# Shaping a minibinder for PilT

A lone tryptophan sits on a strand in our site on the bacterial twitching motility protein PilT. The site also takes in helices and loops that carry leucines, phenylalanines and charged side chains.

Here is the target: MNGNRYLLDTNAIIALLRGNQQVLQQLQTSEWLGISIISQLEFLSFSGLSENDREVFDQFLERVEVIGLDPSQGDLIELAIQLRQQSRLPLPDVIIAATAMHANAALITADQELQTIQALMVVAFVP

And here is the starting minibinder, 77 residues long: NEERDPYATVEVLLALAYYEYRKEARKKGMSRKELKKEFRKKFEEMLEIIIKIFSKSGLSPEEIEEPMRKFIKEQLQ

Predicted complex (target, then binder):
Amino acid sequence: MNGNRYLLDTNAIIALLRGNQQVLQQLQTSEWLGISIISQLEFLSFSGLSENDREVFDQFLERVEVIGLDPSQGDLIELAIQLRQQSRLPLPDVIIAATAMHANAALITADQELQTIQALMVVAFVP
Amino acid sequence: NEERDPYATVEVLLALAYYEYRKEARKKGMSRKELKKEFRKKFEEMLEIIIKIFSKSGLSPEEIEEPMRKFIKEQLQ
């Protein structure tokens, strides 16, 4: 049970709300759950959200950590800069990955490209 | 617009309540009586939310029962 700290990226949040059992199992065993504010923005911007999706997401938001960007977060910002310089990842993915590293959490994601990042712990799932 | 799986809805919401309970249970000094009270509190609050969602979306009581029984068996006894 070491390191039962998880950050969910946007595809993991969607999969959870749609009943993905792999992501649900991680939630059920977790000691800490968080998301980047980028994932909150991406999820809420999705035009296919039902009223139920929004209400369940609101309950999720009330109970997990939402990690934003703030100029005083020098360590997080430096991690993001380094990842941006060392990879071809889109900036949203860079911020999400850096947030997971900064929070000492494994990133739950369906994106296998993120598994190549040396310092990033990843929990993959099938969508 | 895709309809939400009501089984998944109940499972996710109960898992969130259990996550919240586990966070409170890790506080030092909580007696067994305090732990039981916190457990009941988190789950009763979430059950009311589940009922509200069902009344808005027209989900049947049968769609609630199975995921609740599964969750209780696997996580709570």
């Amino acid at each position: 049970m070491n390191g039962n700290r998880y950050l969910l990226d946007t595809n993991a949040i969607i999969a959870l709300l749609r009943g993905n059992q792999q992501v649900l199992q991680q939630l059920q065993t977790s000691e800490w759950l968080g998301i980047s504010i980028i994932s909150q923005l991406e999820f809420l911007s999705f035009s296919g959200l039902s009223e139920n999706d929004r209400e369940v997401f609101d309950q999720f938001l009330e109970r997990v950590e939402v990690i934003g960007l703030d100029p005083s977060q020098g360590d997080l910002i430096e991690l993001a800069i380094q990842l941006r310089q060392q990879s071809r990842l889109p900036l949203p993915d860079v911020i999400i990955a850096a947030t997971a590293m900064h929070a000492n959490a494994a990133l739950i994601t369906a994106d296998q490209e993120l598994q190549t990042i040396q310092a990033l712990m990843v929990v993959a799932f099938v969508p | 617009n895709e309809e939400r799986d009501p089984y998944a809805t109940v499972e996710v919401l109960l898992a969130l309540a259990y996550y919240e309970y586990r966070k409170e249970a890790r506080k030092k000094g909580m007696s067994r009586k305090e732990l039981k009270k916190e457990f009941r509190k988190k789950f009763e609050e979430m059950l009311e939310i589940i009922i509200k969602i069902f009344s808005k979306s027209g989900l049947s009581p049968e769609e609630i029962e199975e995921p609740m029984r599964k969750f209780i068996k696997e996580q709570l006894q």

All the structures and binding effects I describe are computed, with nothing measured at the bench. Each variant is built on the best design so far, which I call the working design.

## The first helix and the target's strand

We begin with Y19→D and E20→Q, and predicted binding is far weaker than that of the starting design. On the binder's first helix, Y19 rests against target W32 and L33 and hydrogen-bonds to the L33 backbone, while binder E20 forms a salt bridge with target R63. The variant has no reliable pose, so I can only infer that losing the ring, the charge pair or both is costly.

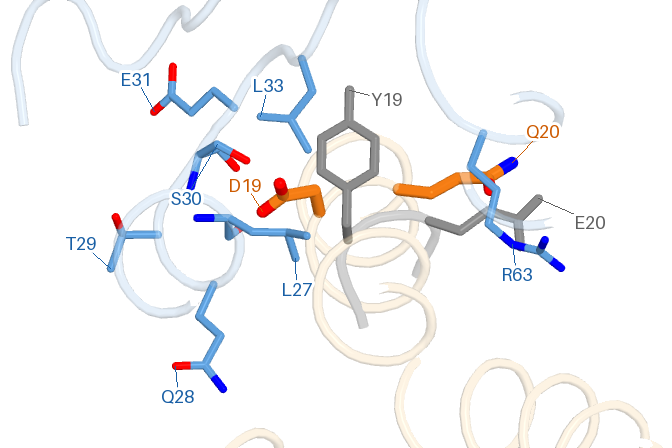
Y19→D and E20→Q are overlaid on the earlier pose near target L33 and R63, with old side chains gray, new ones orange and target residues blue. Dashes in these pictures mark polar contacts in a single prediction; only those that persist from model to model count as bonds in the text.

A8→L, R22→Y and F71→L, placed in the working design, shift predicted binding sharply for the worse. Binder R22 donates hydrogen bonds to the backbone of target L27, Q28 and S30, whereas tyrosine only grazes Q28. Binder positions 8 and 71 have little contact to lose, which makes the arginine my main suspect.

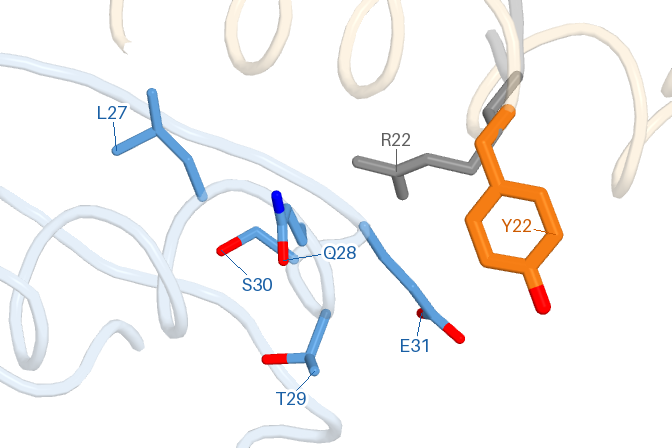
R22→Y is shown beside target L27, Q28 and S30.

For the variant with L16→M, Y18→F and R22→I, predicted affinity falls steeply. Binder L16 ordinarily nestles against target L27, Q59 and F60, and binder Y18 just brushes target Q28. No dependable pose emerges, but isoleucine cannot supply arginine's side-chain hydrogen bonds, which may be part of the trouble.

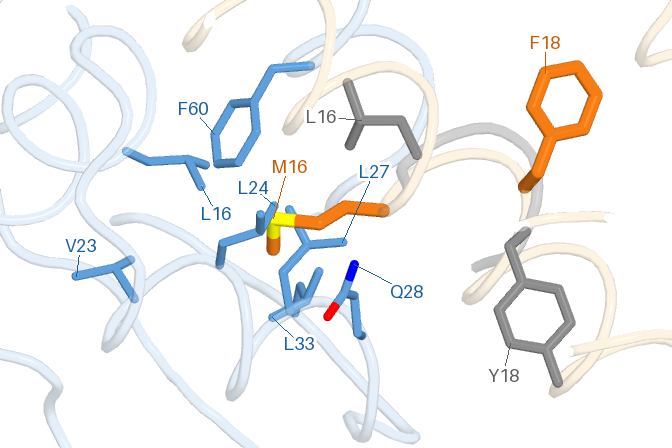
L16→M and Y18→F are overlaid on the earlier pose near target L27, Q28 and F60.

With V12→N, E20→H and R22→Y in place, the binder is predicted to underperform the working design by a wide margin. A polar amide replaces the valine lying against target L16, and both the acid facing target R63 and the backbone-binding arginine disappear. Any of these could matter, and the pose is too uncertain to read.

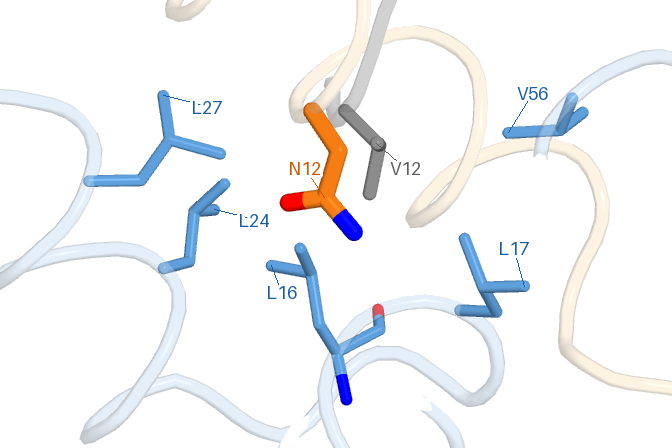
V12→N is overlaid on the earlier pose among target L16, L17 and L24.

## The N-terminal loop and the helical face

Here's my read on R4→L with Y7→K: probably a gain in affinity, going by the prediction. In the binder's N-terminal loop, position 4 trades a salt bridge with target D53 for packing against target N52. Binder position 7 has no lasting contact either way, while binder K70 gains a hydrogen bond to target Q21. Packing may suit this loop better than a charge pair, though neither swap is tested alone. Both enter the working design.

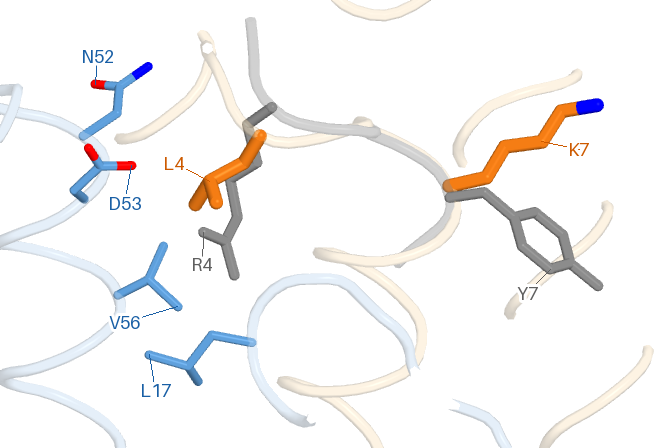
R4→L and Y7→K are shown with target N52, D53 and V56.

Next comes A8→Y, M46→L and K56→H, a variant whose modelled binding is weaker than the working design's. The tyrosine settles against target G19, but on the binder's second helix, position 46 loses its faint contacts and position 56 its salt bridge to target E51. Histidine, shorter and mostly neutral, is plausibly a poor substitute for lysine there.

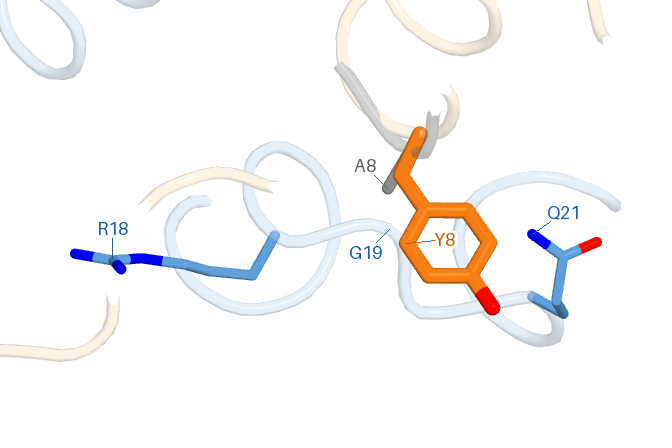
A8→Y is shown beside target R18, G19 and Q21.

Putting V12→I, E20→N and E74→Y into the working design shifts predicted binding unfavorably. Isoleucine reaches target L17 as well as L16, and the tyrosine finds no steady partner. Asparagine still lies against target R63 but cannot form the salt bridge. That loss, along with lost contacts to target Q21 and Q28, may outweigh the added packing.

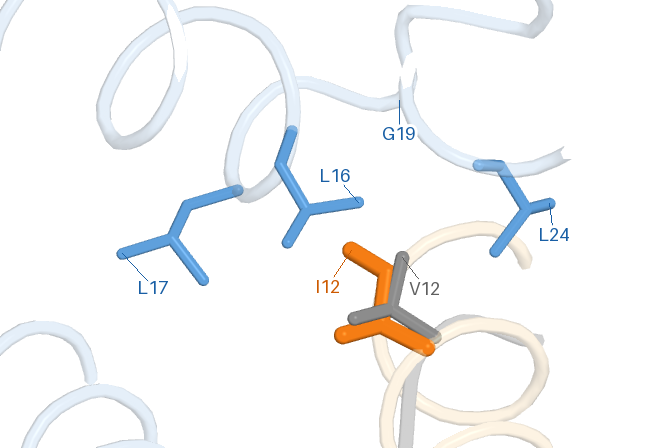
V12→I is shown against target L16 and L17.

For the variant with E2→I, E11→Y and S57→M, predicted affinity rises. Binder position 2, previously unengaged, now tucks against target F43 and D53, and its backbone hydrogen-bonds to target R18 and D53. Binder Y11 keeps the contact with target L24 but gives up a hydrogen bond to Q21, and binder M57 picks up target N52. I suspect the hydrophobic isoleucine helps anchor the loop, but the credit belongs to the group, and all three carry forward.

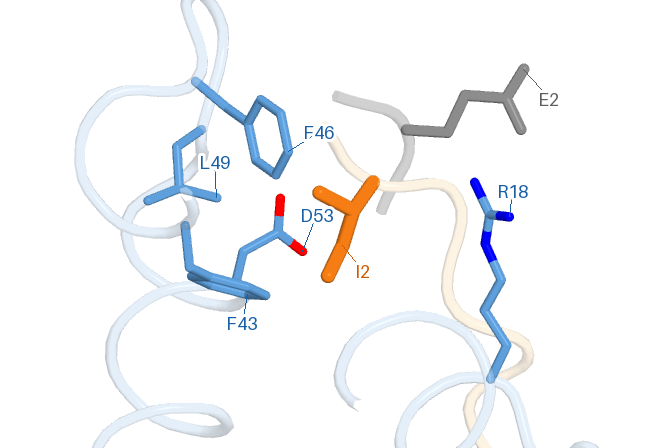
E2→I is shown near target R18, F43 and D53, with the old binder overlaid on the new pose.

## The target's leucines and charged flanks

With E3→D, Y11→W and I49→V in place, the binder underperforms the working design in the prediction. The aspartate's backbone bonds to target R18, and tryptophan covers target L24 as tyrosine does. The shorter valine, however, nearly lets go of target Q59, and binder R22 loses its bond to the target Q28 backbone. Those losses may explain the drop.

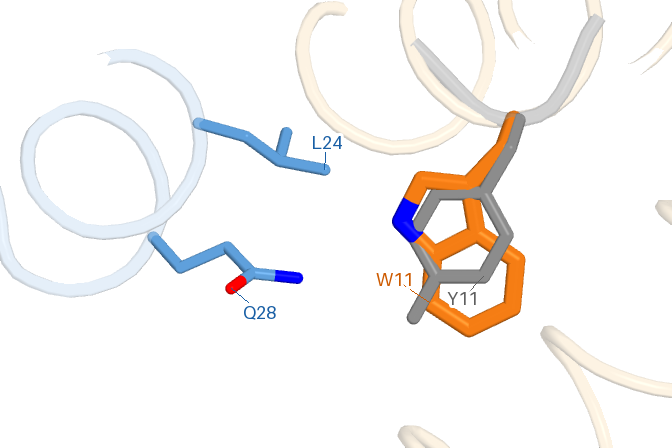
Y11→W is shown beside target L24 and Q28.

My read on E3→P, R22→Y and K23→V: probably a large loss in predicted affinity. Binder E3 and K23 only skim the target, and the variant cannot be placed with confidence. Proline may constrain the loop, but every variant that replaces binder R22 fares far worse, which points toward its hydrogen bonds without isolating them.

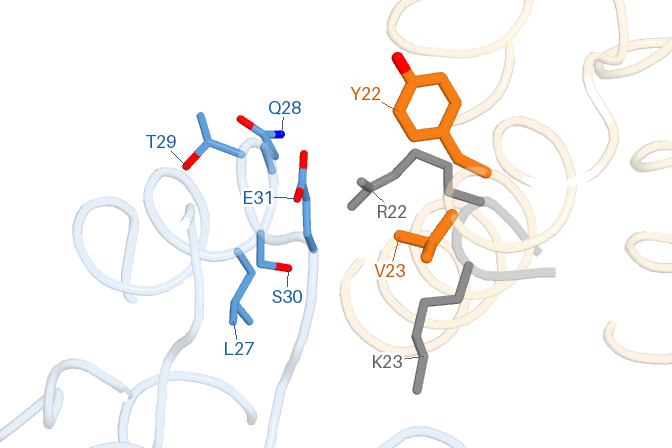
R22→Y and K23→V are shown along target L27 through E31.

Now take D5→A, A15→G and K56→E, where computed binding is weaker than the working design's. Binder position 5 stays marginal, while glycine removes the methyl group that meets target L27 and may loosen the helix. The new glutamate makes a backbone hydrogen bond to target N52, but it puts a negative charge beside target E55, the lysine's former partner. Repulsion is a likely contributor.

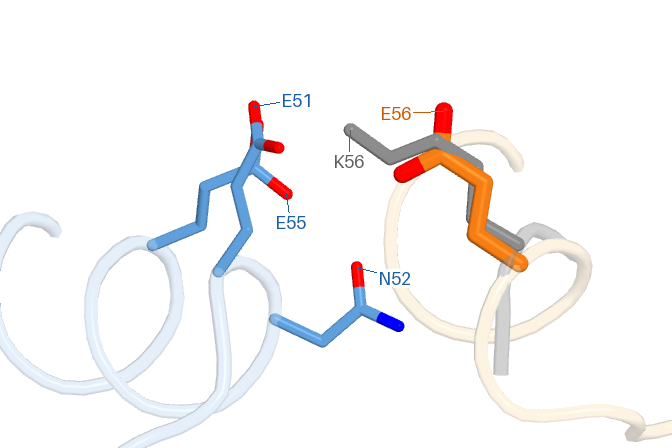
K56→E is shown with target E51, N52 and E55.

E3→M, Y11→F and Y19→F, introduced together, move predicted binding far downward. Methionine still only grazes target R18, and binder F11 loses hold of target L24. Binder F19, lacking the hydroxyl, has no bond to the target L33 backbone and leaves W32 and L33 to lie against target L24, L27 and Q28. One or both hydroxyls may help position these rings.

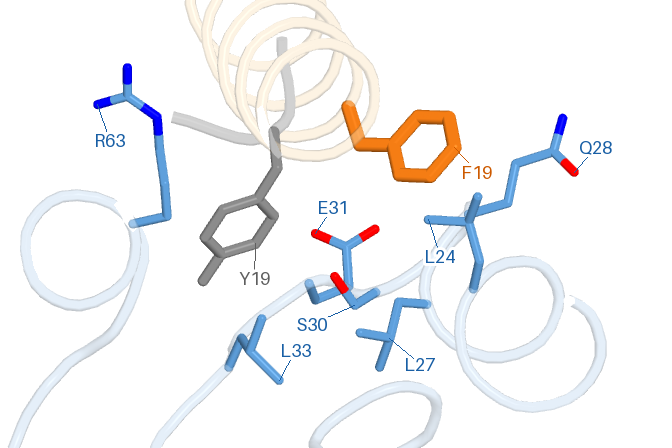
Y19→F is shown among target L24, L27, Q28 and L33.

For Y19→I with E20→Y, expected affinity falls relative to the working design. Isoleucine keeps target L27 but loses W32 and L33, while the new tyrosine leans on target R63 without a salt bridge. Packing alone seems unable to replace the polar contacts of this pair.

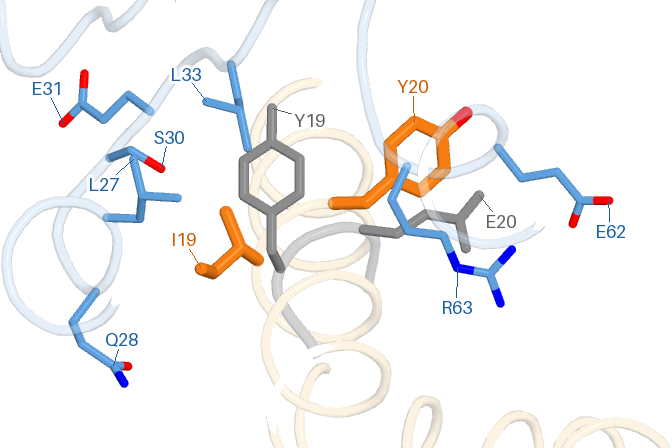
Y19→I and E20→Y are shown near target L27, L33 and R63.

## The binder's tip and the start of the first helix

With N1→S, E3→G and Q75→V in place, the binder is predicted to outperform the working design. Serine preserves the backbone-to-backbone bond with target G48, and the backbone bond to target R18 passes from binder I2 to G3. Binder position 75 still only brushes target Q28, while binder I53 gains packing on target V56. Glycine's flexibility may help the loop settle, though the contacts offer no clear explanation. All three swaps are kept.

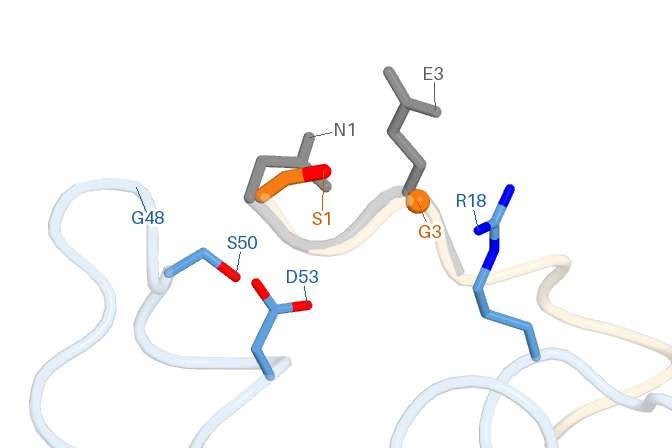
N1→S and E3→G are shown with target R18, G48 and D53.

On T9→S, V12→T and S60→T, my read is a probable loss in modelled affinity. Serine retains the hydrogen bond to the target L17 backbone and the contact with V56. Binder T12 still meets target L16 and L17, even adding a bond to the former's backbone, and binder position 60 stays unengaged. The loop rearranges, though, and binder I53 loses target V56, so the extra bond may not repay the disturbance.

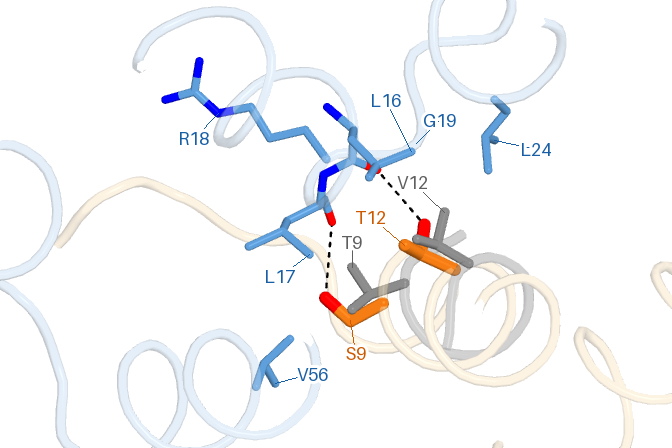
V12→T and T9→S are shown against target L16, L17 and V56.

Turning to I2→M, Y11→Q and L16→S, we find predicted binding far weaker than the working design's. Methionine fits among target I14, F43, F46 and L49, and glutamine stays on target L24. Serine touches target F60 and R63 but loses L27. Removing a large hydrophobic side chain from the middle of the helix is my leading explanation, although the other swaps may share the cost.

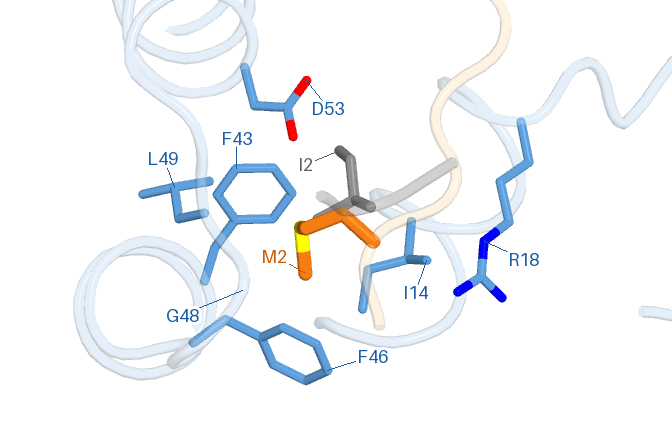
I2→M is shown among target I14, F43, F46 and L49.

T9→S and V12→T, placed in the working design by themselves, shift predicted binding unfavorably. Their contacts match those seen alongside S60→T, so that swap is not needed for a loss. Here the binder's tip also loses its backbone bonds to target G48 and D53. Each swap gives up a methyl group, and I infer that this leucine and valine surface prefers the less polar pair.

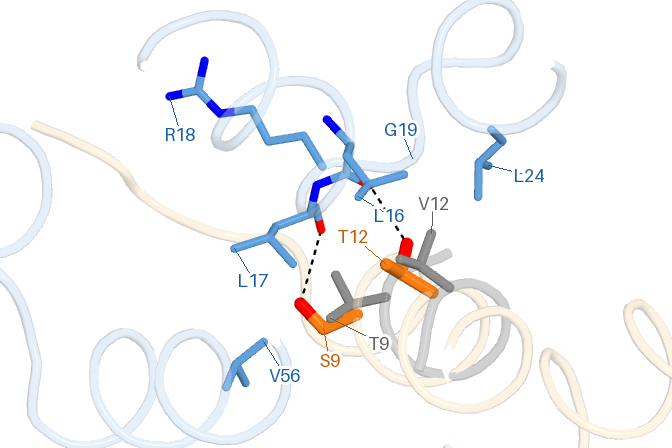
V12→T and T9→S are shown near target L16, L17, R18 and V56.

## The whole interface

The best design carries N1→S, E2→I, E3→G, R4→L, Y7→K, E11→Y, S57→M and Q75→V. It is predicted to bind far better than the start, with a confidently modelled interface.

Here is its sequence: SIGLDPKATVYVLLALAYYEYRKEARKKGMSRKELKKEFRKKFEEMLEIIIKIFSKMGLSPEEIEEPMRKFIKEVLQ

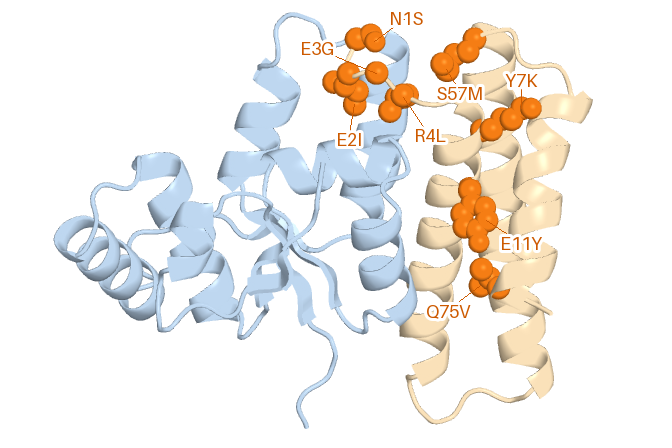
The final complex is shown with the target pale blue, the binder pale orange and side chains that differ from the start as orange spheres.

So what does PilT want from a binder? Since the swaps come in groups, each preference is an inference. At the N-terminus, the predictions favor a loop with hydrophobic anchors: binder I2 against target F43 and F46, and binder L4 against target L17 and V56. A glycine sits between them, and the loop's backbone bonds to target R18, G48 and D53.

Along the first helix, they favor nonpolar side chains at binder V12, A15 and L16, covering target L16, L17, L27 and F60, with binder T9 and Y11 alongside. Farther on, they favor specific polar partners: binder Y19 bonding to the target L33 backbone beside W32, binder E20 pairing with target R63, and binder R22 holding the backbone of target L27, Q28 and S30. On the second helix, binder I49, I53 and M57 supply packing, and K56 offers a positive charge to target E51 and E55.

The predictions argue against replacing that arginine, stripping the interface tyrosines of their hydroxyls, shrinking the hydrophobic face or making it polar, and removing or reversing the charges at binder positions 20 and 56.